Editing a nanobody against a Fido domain-containing protein

The starting design is a 114-residue nanobody (VHH) that sits across a patch of helices and loops on a Fido domain-containing protein from Nitrosopumilales. None of these binders has been made or assayed, so every structure and outcome here is computed.

The target sequence, which may be one domain of the protein, is: MIMSFFDGVLTPMDIIVVNRQFCEQLDEPYGLDDPEKLQEIVNEINSYNHLDDKEKAIQKACCLMAGLVFDQPFKNGNKRTSVAISLLLMRIHNYDIKGYKQEEKQKIFYELLENTMMKMEGDKTIRTDIEKFLRENITTI

The starting binder sequence is: QVQLVESGGGLVQAEGSLRLSCLVSGDISSKYVLGWYRQAPGKQREFVARINSEDGTDYADSVRGRFTISKDNSKKTLYLQMGSLQPEDTAVYYCRLRGDSSYWGQGTQVTVSS

In silico complex, binder last:
């Protein structure tokens, strides 16, 4: 459980625990190479707590996916961690990604994340491409 | 299991030049980003330059026009040509690979004397 019933504040440890579990499941070495970057990502995610639930779901998920995939603060599992926690954050706010369990939708989504990794510093499409995908596919639980 | 080994650091006079190398060993994905980062004593590690698997490049504003990143795929080597060096460029320079996983080298010291 990343967040408690009364806790709207994400911490780096919430993300670390999930990443470590993914690494253990696949016998991959765990490592947090850039803890300061992870803290920056968490601070930005929490800065969206004043928004309504739909915008919280979109902005928090977008921030996490972009941050973990582009900046890769962990040694392994950055993409898997970004997806898993983003979905949980959206679901805490009563939203989901329409059709996410379908193989075709997952392929499109993961290709988007790989392309995000390849972008240059300061490219606004790092965020706007992810946000567009989320807005086009967001649905209520 | 990827290893990154930096070399080419050293002591150089201000306005001088150095070329850093980073040898990449092991199997890497077809989509990747190679980059240089640096860390001066007491400061956070900062981005310097990067080149992706499609040869797109990017630079920090502080080094743009003075440093050139390049790679040689046949030698599995990343380069950083540093020119017009200033004392503020003094740092440990790290090679980084981003792909399926993230890897860092051990770093090479660059010291620029005035």
């Amino acid at each position: 459980m990343i967040m408690s019933f009364f806790d709207g504040v994400l911490t780096p440890m919430d993300i670390i625990v999930v990443n470590r579990q993914f690494c253990e499941q696949l016998d991959e070495p765990y490592g947090l190479d850039d803890p300061e970057k992870l803290q920056e990502i968490v601070n930005e995610i929490n800065s969206y707590n004043h928004l309504d639930d739909k915008e919280k779901a979109i902005q928090k998920a977008c921030c996490l996916m972009a941050g973990l995939v582009f900046d890769q603060p962990f040694k392994n599992g950055n993409k898997r961690t970004s997806v898993a926690i983003s979905l949980l954050l959206m679901r805490i706010h009563n939203y989901d990604i329409k059709g996410y369990k379908q193989e075709e939708k997952q392929k499109i989504f993961y290709e988007l994340l790989e392309n995000t990794m390849m972008k240059m510093e300061g490219d606004k499409t790092i965020r706007t491409d992810i946000e567009k995908f989320l807005r086009e596919n967001i649905t209520t639980i | 299991q990827v290893q990154l080994v930096e070399s080419g650091g050293g002591l150089v006079q201000a306005e001088g030049s150095l070329r850093l190398s980073c040898l990449v060993s092991g199997d890497i994905s077809s989509k990747y980003v190679l980059g240089w980062y640096r860390q001066a004593p007491g400061k956070q590690r900062e981005f310097v330059a990067r080149i992706n698997s499609e040869d797109g490049t990017d630079y920090a504003d502080s080094v743009r026009g003075r440093f050139t990143i390049s790679k040689d795929n046949s030698k599995k080597t990343l380069y950083l040509q540093m020119g017009s060096l200033q004392p503020e460029d003094t740092a440990v320079y790290y090679c980084r690979l981003r792909g399926d996983s993230s890897y860092w080298g051990q770093g090479t010291q660059v010291t620029v004397s005035s």

Residues are numbered sequentially along each chain, without an antibody numbering scheme. In the binder's CDR1, Lys31 rests on target Met118. From CDR2, Arg50, Asn52, Glu54 and Asp58 gather around target Met118, Met120 and Glu121, with Arg50 forming a salt bridge to Glu121. From CDR3, Arg96, Arg98 and Ser102 hydrogen bond to the target backbone between Phe70 and Lys75, Ser101 bonds to target Asn76, and Asp100 lies near target Glu114. The binder's framework residues Gln44 and Trp104 reach target Glu36 and Asp33, respectively.

Each candidate is made from and compared with the parent sequence, meaning the best design so far. All edits are to the binder.

What would you expect if S53R/S101G were applied to the binder? Expect weaker predicted binding. In the parent sequence, Ser53 only grazes target Met118, while Ser101 hydrogen bonds to target Asn76. The candidate cannot be placed reliably on the target. Glycine has no hydroxyl for that bond and arginine adds bulk and charge, so either edit could be responsible.

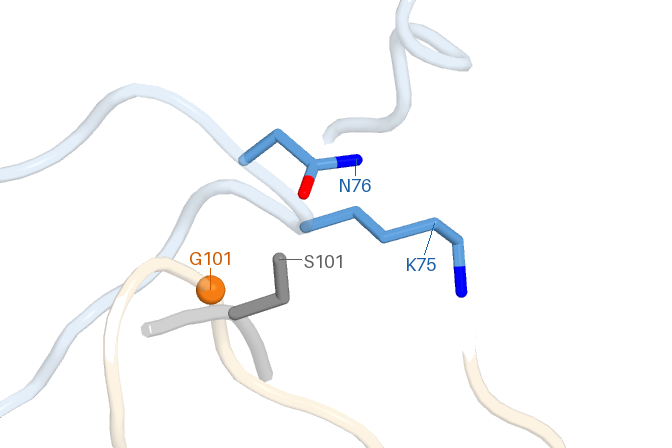
S101G is shown beside target Lys75 and Asn76, with the old side chain in gray, the new residue in orange and target residues in blue. These views use one predicted model apiece and draw its polar contacts as dashes; the text follows the consensus of the predictions, so the two can differ.

If the parent sequence acquires S101Q, which direction does binding move? Probably nowhere, as the prediction stays about flat. Glutamine keeps the hydrogen bond to target Asn76 and also lies against that residue, while binder Val33 gains contact with target Met118. A longer polar side chain seems to be tolerated, but it brings no clear benefit and is not kept.

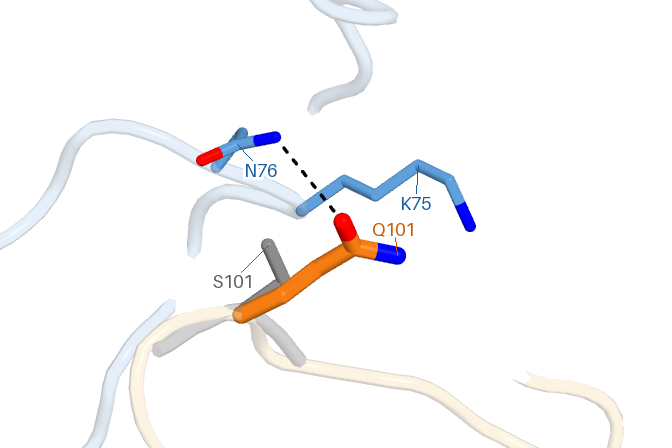
S101Q is shown beside target Lys75 and Asn76.

Is R96N/Y103L a good idea or a bad idea for binding? A bad idea, since predicted binding drops sharply. Binder Arg96 hydrogen bonds to the backbone of target Asp71 and Gln72, whereas Tyr103 only brushes target Lys75. No dependable pose emerges after the edits. Asparagine is probably too short to stand in for arginine, though the leucine may contribute too.

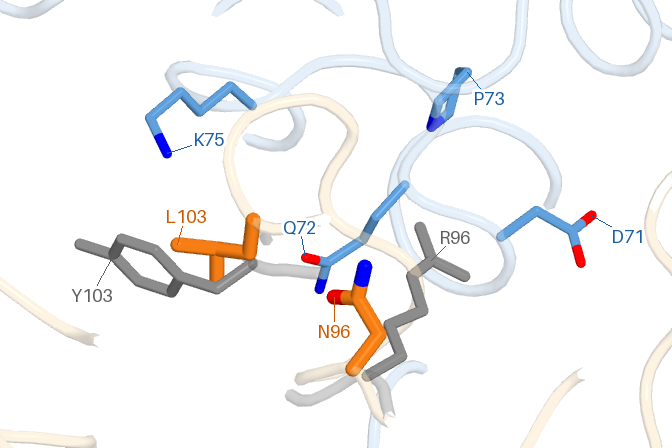
R96N/Y103L is laid onto the parent's pose near target Asp71, Gln72, Pro73 and Lys75.

Would you expect G99Y to loosen this binder's hold on the target? Yes, the modelled hold loosens. Gly99 in CDR3 makes only faint contact with target Gln72 and Met117, and with tyrosine there the binder's placement becomes uncertain. The ring may lack room, or the loop may need a backbone shape that glycine adopts more easily.

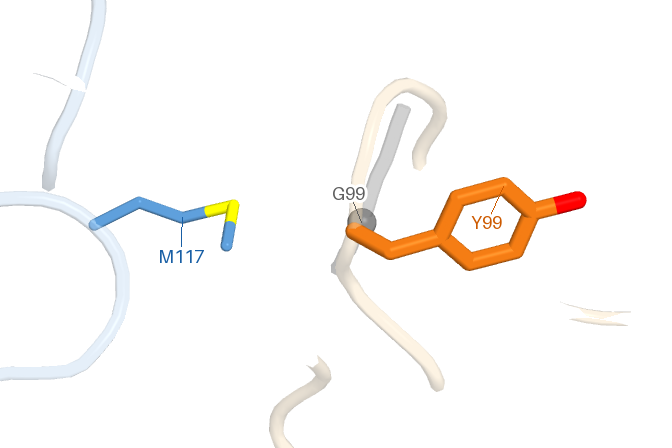
G99Y is shown next to target Met117.

What would you expect from applying T57N/R96K? Expect weaker binding, most likely. Thr57 in CDR2 lies at the fringe of target Met120, and binder Arg96 bonds to the backbone of target Asp71 and Gln72. The candidate has no trustworthy pose. Lysine keeps the charge but lacks arginine's broad, flat array of hydrogen bond donors, which may matter here, although its effect cannot be separated from that of T57N.

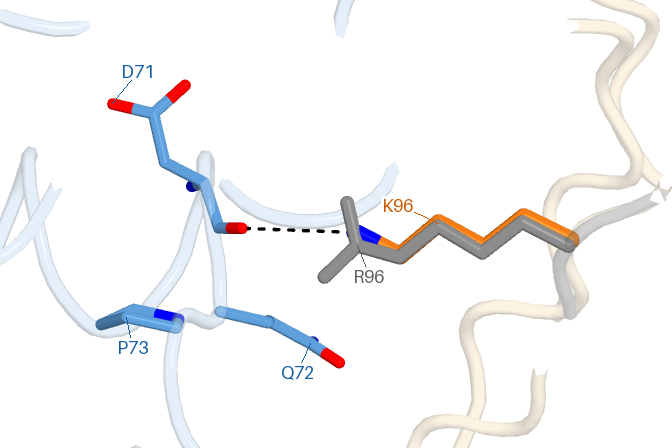
R96K is shown with target Asp71, Gln72 and Pro73.

Suppose the parent sequence acquires G99V: which way does binding move? Downward, by prediction. Glycine's light contact with target Gln72 and Met117 again gives way to an unresolved placement. Valine is much smaller than tyrosine, so the two results suggest that this CDR3 position has very little room or depends on glycine's flexibility.

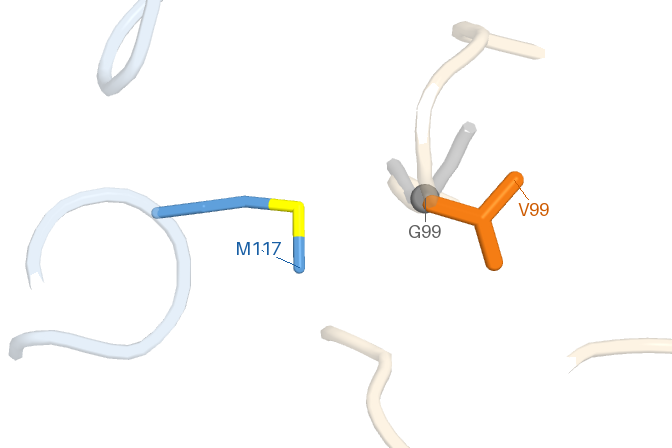
G99V is shown next to target Met117.

How about G99D/S101V, good or bad for binding? Bad, as computed binding falls. Aspartate puts a charge where glycine skims target Gln72 and Met117, and valine removes the hydroxyl that bonds to target Asn76. The new contacts cannot be read with confidence. Both edits are plausible causes, given the earlier results at these positions.

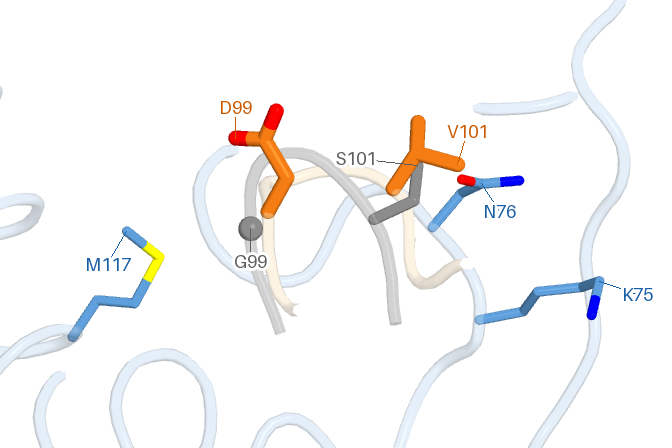
G99D/S101V is shown with target Lys75, Asn76 and Met117.

Would you expect R98Q/D100S to loosen the binder's hold? No, it is predicted to tighten it, and both edits enter the parent sequence. Binder Asp100 sits close to target Glu114, another negative charge, whereas the neutral Ser100 merely brushes target Lys79. Gln98 still rests on target Gln72, though in this model it lacks arginine's bond to the backbone of target Phe70.

Elsewhere, binder Val33 gains contact with target Met117 and Met118, and binder Arg45 with target Asp33. The binder gives up the bonds from Gln44 to target Glu36 and from Arg96 to target Asp71, along with Arg50's packing on target Met120. Relief of charge repulsion is a reasonable explanation for the net gain, but neither edit is tried alone.

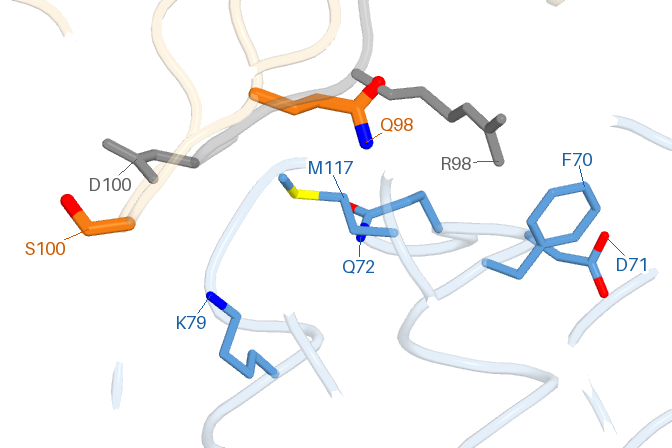
R98Q/D100S is shown among target Phe70, Asp71, Gln72, Lys79 and Met117.

What would you expect if the binder took on G56A/D58E? Expect a weaker modelled interaction. In CDR2, Ala56 settles against target Met120, which glycine hardly reaches. Glu58, however, loses aspartate's packing on Met120 and its bond to the backbone of target Glu121. It still touches Glu121, but now with their negative charges close together, which may outweigh anything the alanine adds.

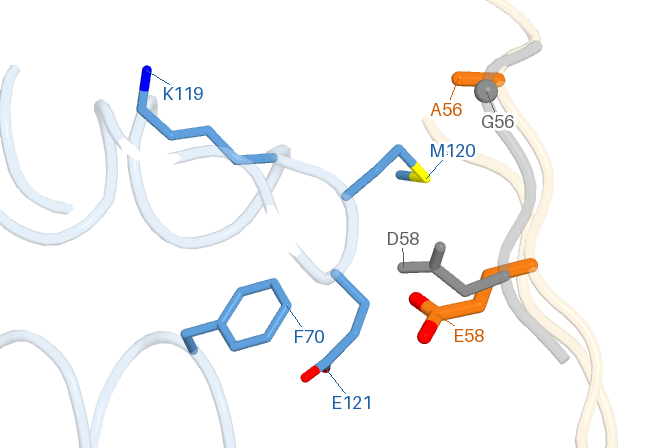
G56A/D58E is shown with target Phe70, Lys119, Met120 and Glu121.

If the parent sequence acquires G56T/D58N, where does binding go? Upward, according to the prediction, and both edits are carried forward. Thr56 lies against target Met120 where glycine only grazes it. Asn58 preserves aspartate's packing on target Met120 and Glu121 and its bond to the Glu121 backbone.

Binder Lys31 also meets target Glu114, and Gln44 regains target Glu36. Binder Val33 leaves target Met117, and Arg45 parts from both target Asp33 and the similarly charged Lys75. Keeping aspartate's shape without its charge plausibly suits an acidic neighbour, though the threonine may share the credit.

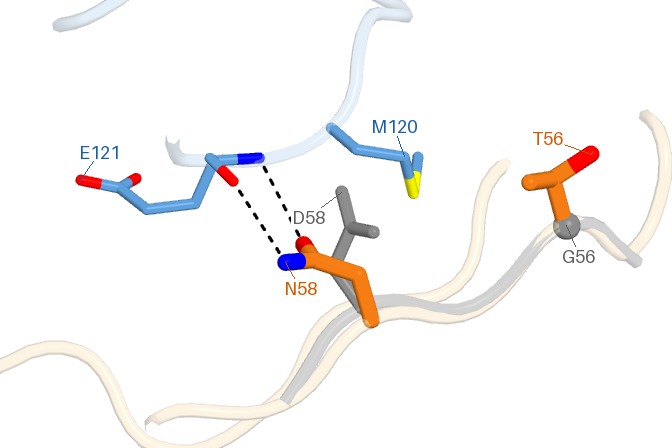
G56T/D58N is shown by target Met120 and Glu121, with the old binder laid onto the new pose.

Is E54D/S101A a good idea or a bad one for binding? A bad one, with a large fall in predicted affinity. Binder Glu54 leans on target Met118 and Ser101 bonds to target Asn76, but the candidate finds no convincing pose. Aspartate shortens the reach toward the methionine and alanine cannot make the side-chain bond, so both loops may lose support.

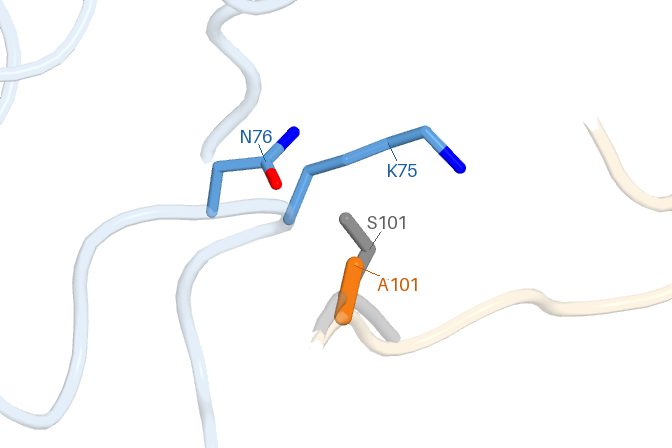
S101A is shown beside target Lys75 and Asn76.

Would you expect E54D/Y103F to loosen the hold? Yes, the predicted hold is far looser, and the binder's position is again uncertain. Phenylalanine only removes a hydroxyl from a residue that scarcely meets target Lys75. Suspicion therefore falls on shortening Glu54 where it rests on target Met118, an edit shared with the previous candidate, although E54D is never isolated.

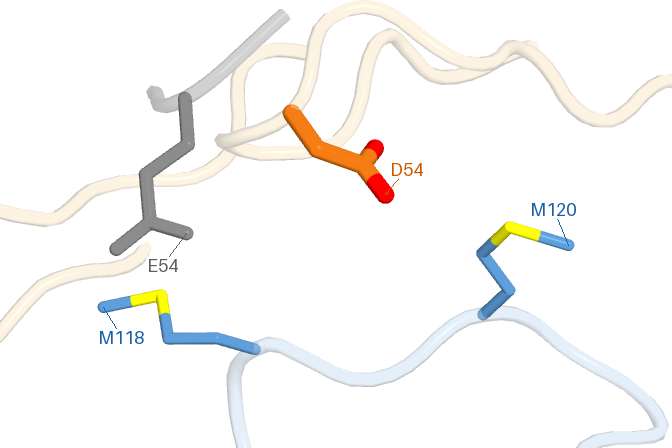
E54D is shown with target Met118 and Met120.

What would you expect if K31W/S102W were applied? Expect much weaker predicted binding. In the parent sequence, Lys31 lies along target Glu114 and Met118 and bonds to target Asn115, while Ser102 bonds through its backbone to target Lys75. The candidate yields no reliable arrangement. Tryptophan's bulk could disrupt either site, and the edit at position 31 also removes a positive charge beside an acidic residue.

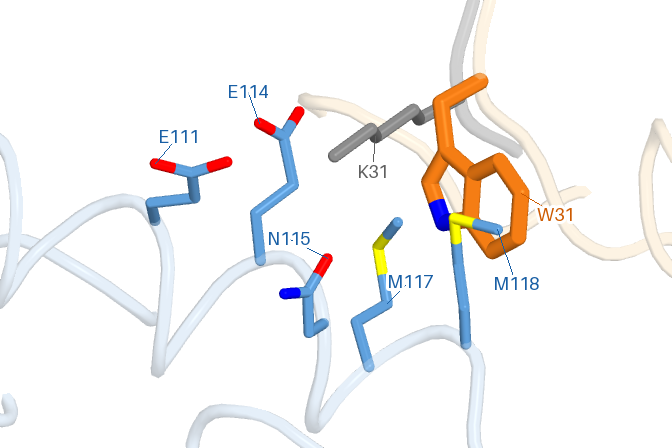
K31W is laid onto the parent's pose near target Glu111, Glu114, Asn115, Met117 and Met118.

Suppose the parent sequence acquires E54L/S102Q: which direction does binding move? Steeply downward, in the prediction. Leu54 still contacts target Met118. Gln102 keeps the backbone pairing with target Lys75, packs against target Gln72, and adds bonds to target Asp33 and the Gln72 backbone. Binder Lys31 trades its bond to target Asn115 for a salt bridge with Glu114. These contacts look favorable and do not explain the loss.

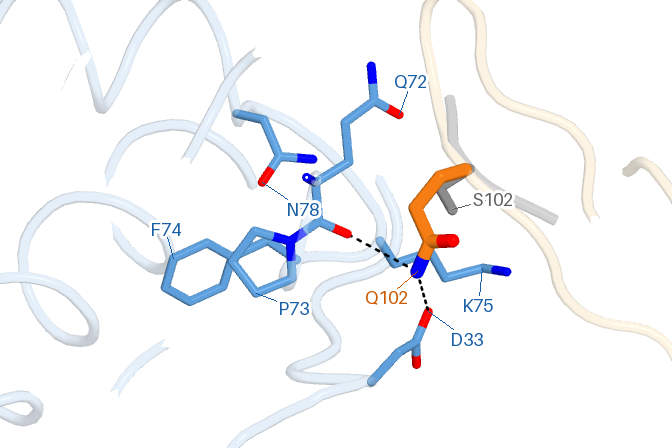
S102Q is shown among target Asp33, Gln72, Pro73, Phe74, Lys75 and Asn78.

And T57S, good idea or bad idea for binding? A good idea, as predicted affinity rises, and the edit joins the parent sequence. Serine lacks threonine's methyl group, but both only skim target Met120. Elsewhere, binder Lys31 gains a salt bridge with target Glu114, and Ser102 loses a bond to target Lys75 while keeping their backbone pairing. The local contacts do not explain the gain, which may come indirectly from how CDR2 settles.

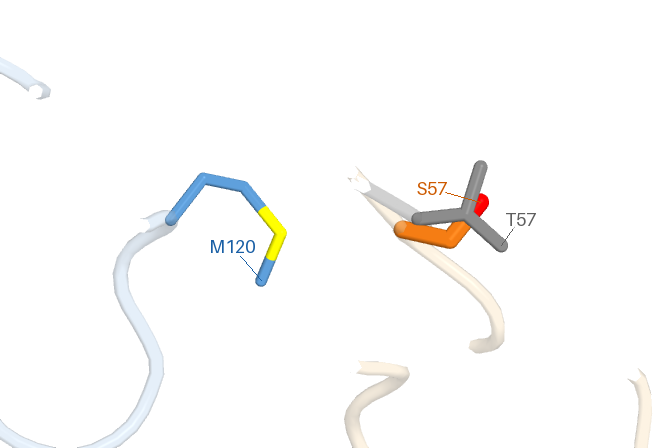
T57S is shown next to target Met120.

Would you expect Y32G to loosen the binder's hold? Yes, and greatly, according to the model. Tyr32 in CDR1 only lightly touches target Met117 and Met118, and glycine still grazes Met118. The larger changes lie elsewhere: binder Lys31 loses its salt bridge to target Glu114, Asn52 its bond to the backbone of target Met118, and Glu54 its packing on that methionine. The tyrosine may brace the loops that make those contacts.

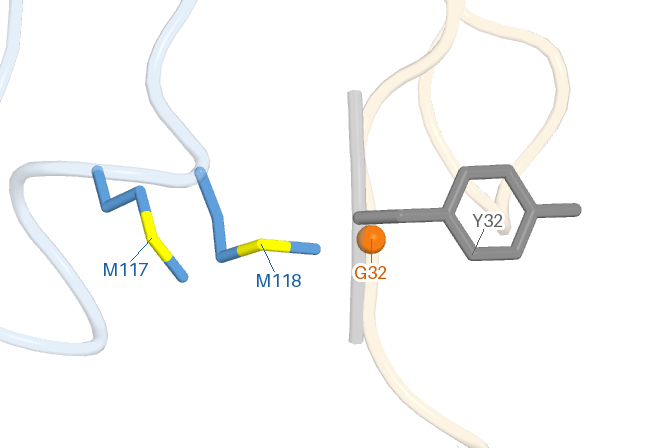
Y32G is shown with target Met117 and Met118.

What would you expect from applying S102Y? Expect far weaker binding, by prediction. Binder Ser102 pairs backbone to backbone with target Lys75, and the tyrosine version cannot be placed with any certainty. Because this edit comes alone, it suggests that bulk interferes with the close approach of the chains, which also fits the candidates carrying tryptophan or glutamine here.

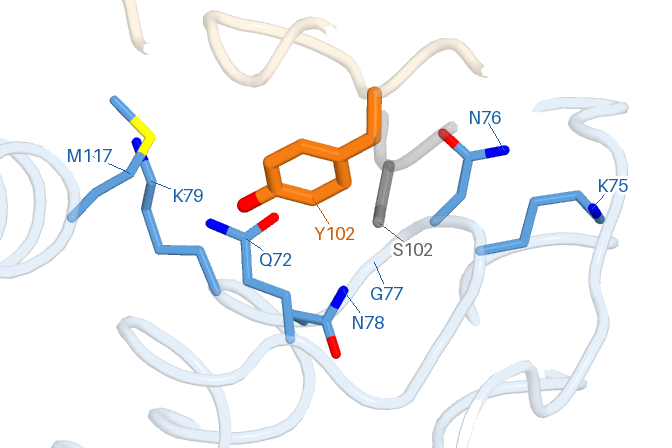
S102Y is shown among target Gln72, Lys75, Asn76, Gly77, Asn78, Lys79 and Met117.

If the parent sequence acquires Y32I, which way does binding move? Far downward, in the computed result. Isoleucine retains only the faint contact with target Met118. Binder Lys31 again loses its salt bridge to target Glu114, and Glu54 comes away from target Met118. A branched hydrophobic side chain apparently cannot supply the support that tyrosine gives.

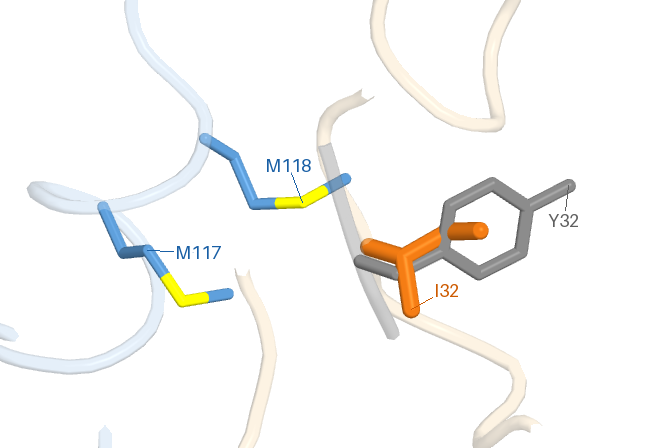
Y32I is shown with target Met117 and Met118.

The best design overall carries G56T/T57S/D58N/R98Q/D100S. It is predicted to bind far better than the starting design, and its interface is modelled with confidence.

Its sequence is: QVQLVESGGGLVQAEGSLRLSCLVSGDISSKYVLGWYRQAPGKQREFVARINSEDTSNYADSVRGRFTISKDNSKKTLYLQMGSLQPEDTAVYYCRLQGSSSYWGQGTQVTVSS

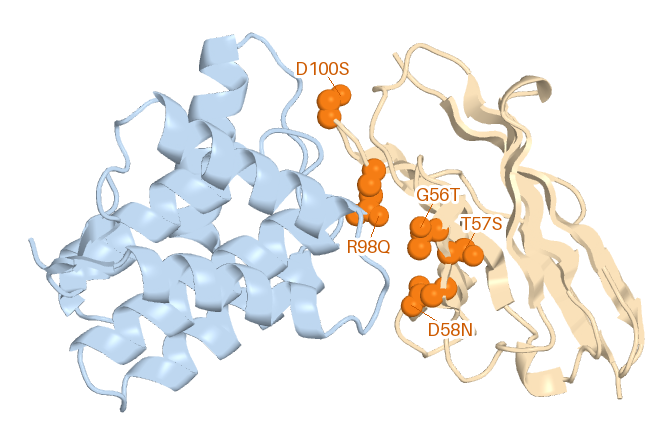
The whole final complex is shown with the target in pale blue, the binder in pale orange and the side chains that differ from the start as orange spheres.

The predictions favor a binder that holds two stretches of this target. Around target Met118 and Met120, binder Lys31, Val33, Arg50, Asn52, Glu54, Thr56 and Asn58 supply the packing, while the positive Lys31 and Arg50 pair with target Glu114 and Glu121, respectively. Binder Tyr32 and Ser57 are preferred despite making little direct contact. Along target Phe70 to Asn76, hydrogen bonds dominate. In the final model, binder Arg96 bonds to the backbone of target Asp71 and Gln72, Gln98 to that of Phe70, and Ser102 to that of Lys75. Position 101 reaches target Asn76 with either serine or glutamine.

The favored designs have neutral polar residues at binder positions 58 and 100, near the target's glutamates, with glycine at 99 and a small side chain at 102. Single edits argue against enlarging Gly99, putting a ring at 102 or replacing Tyr32. With less certainty, because the edits come in pairs, the predictions also discourage replacing Lys31, Glu54 or Arg96, placing glutamate at 58, or removing the hydrogen bonding side chain at 101.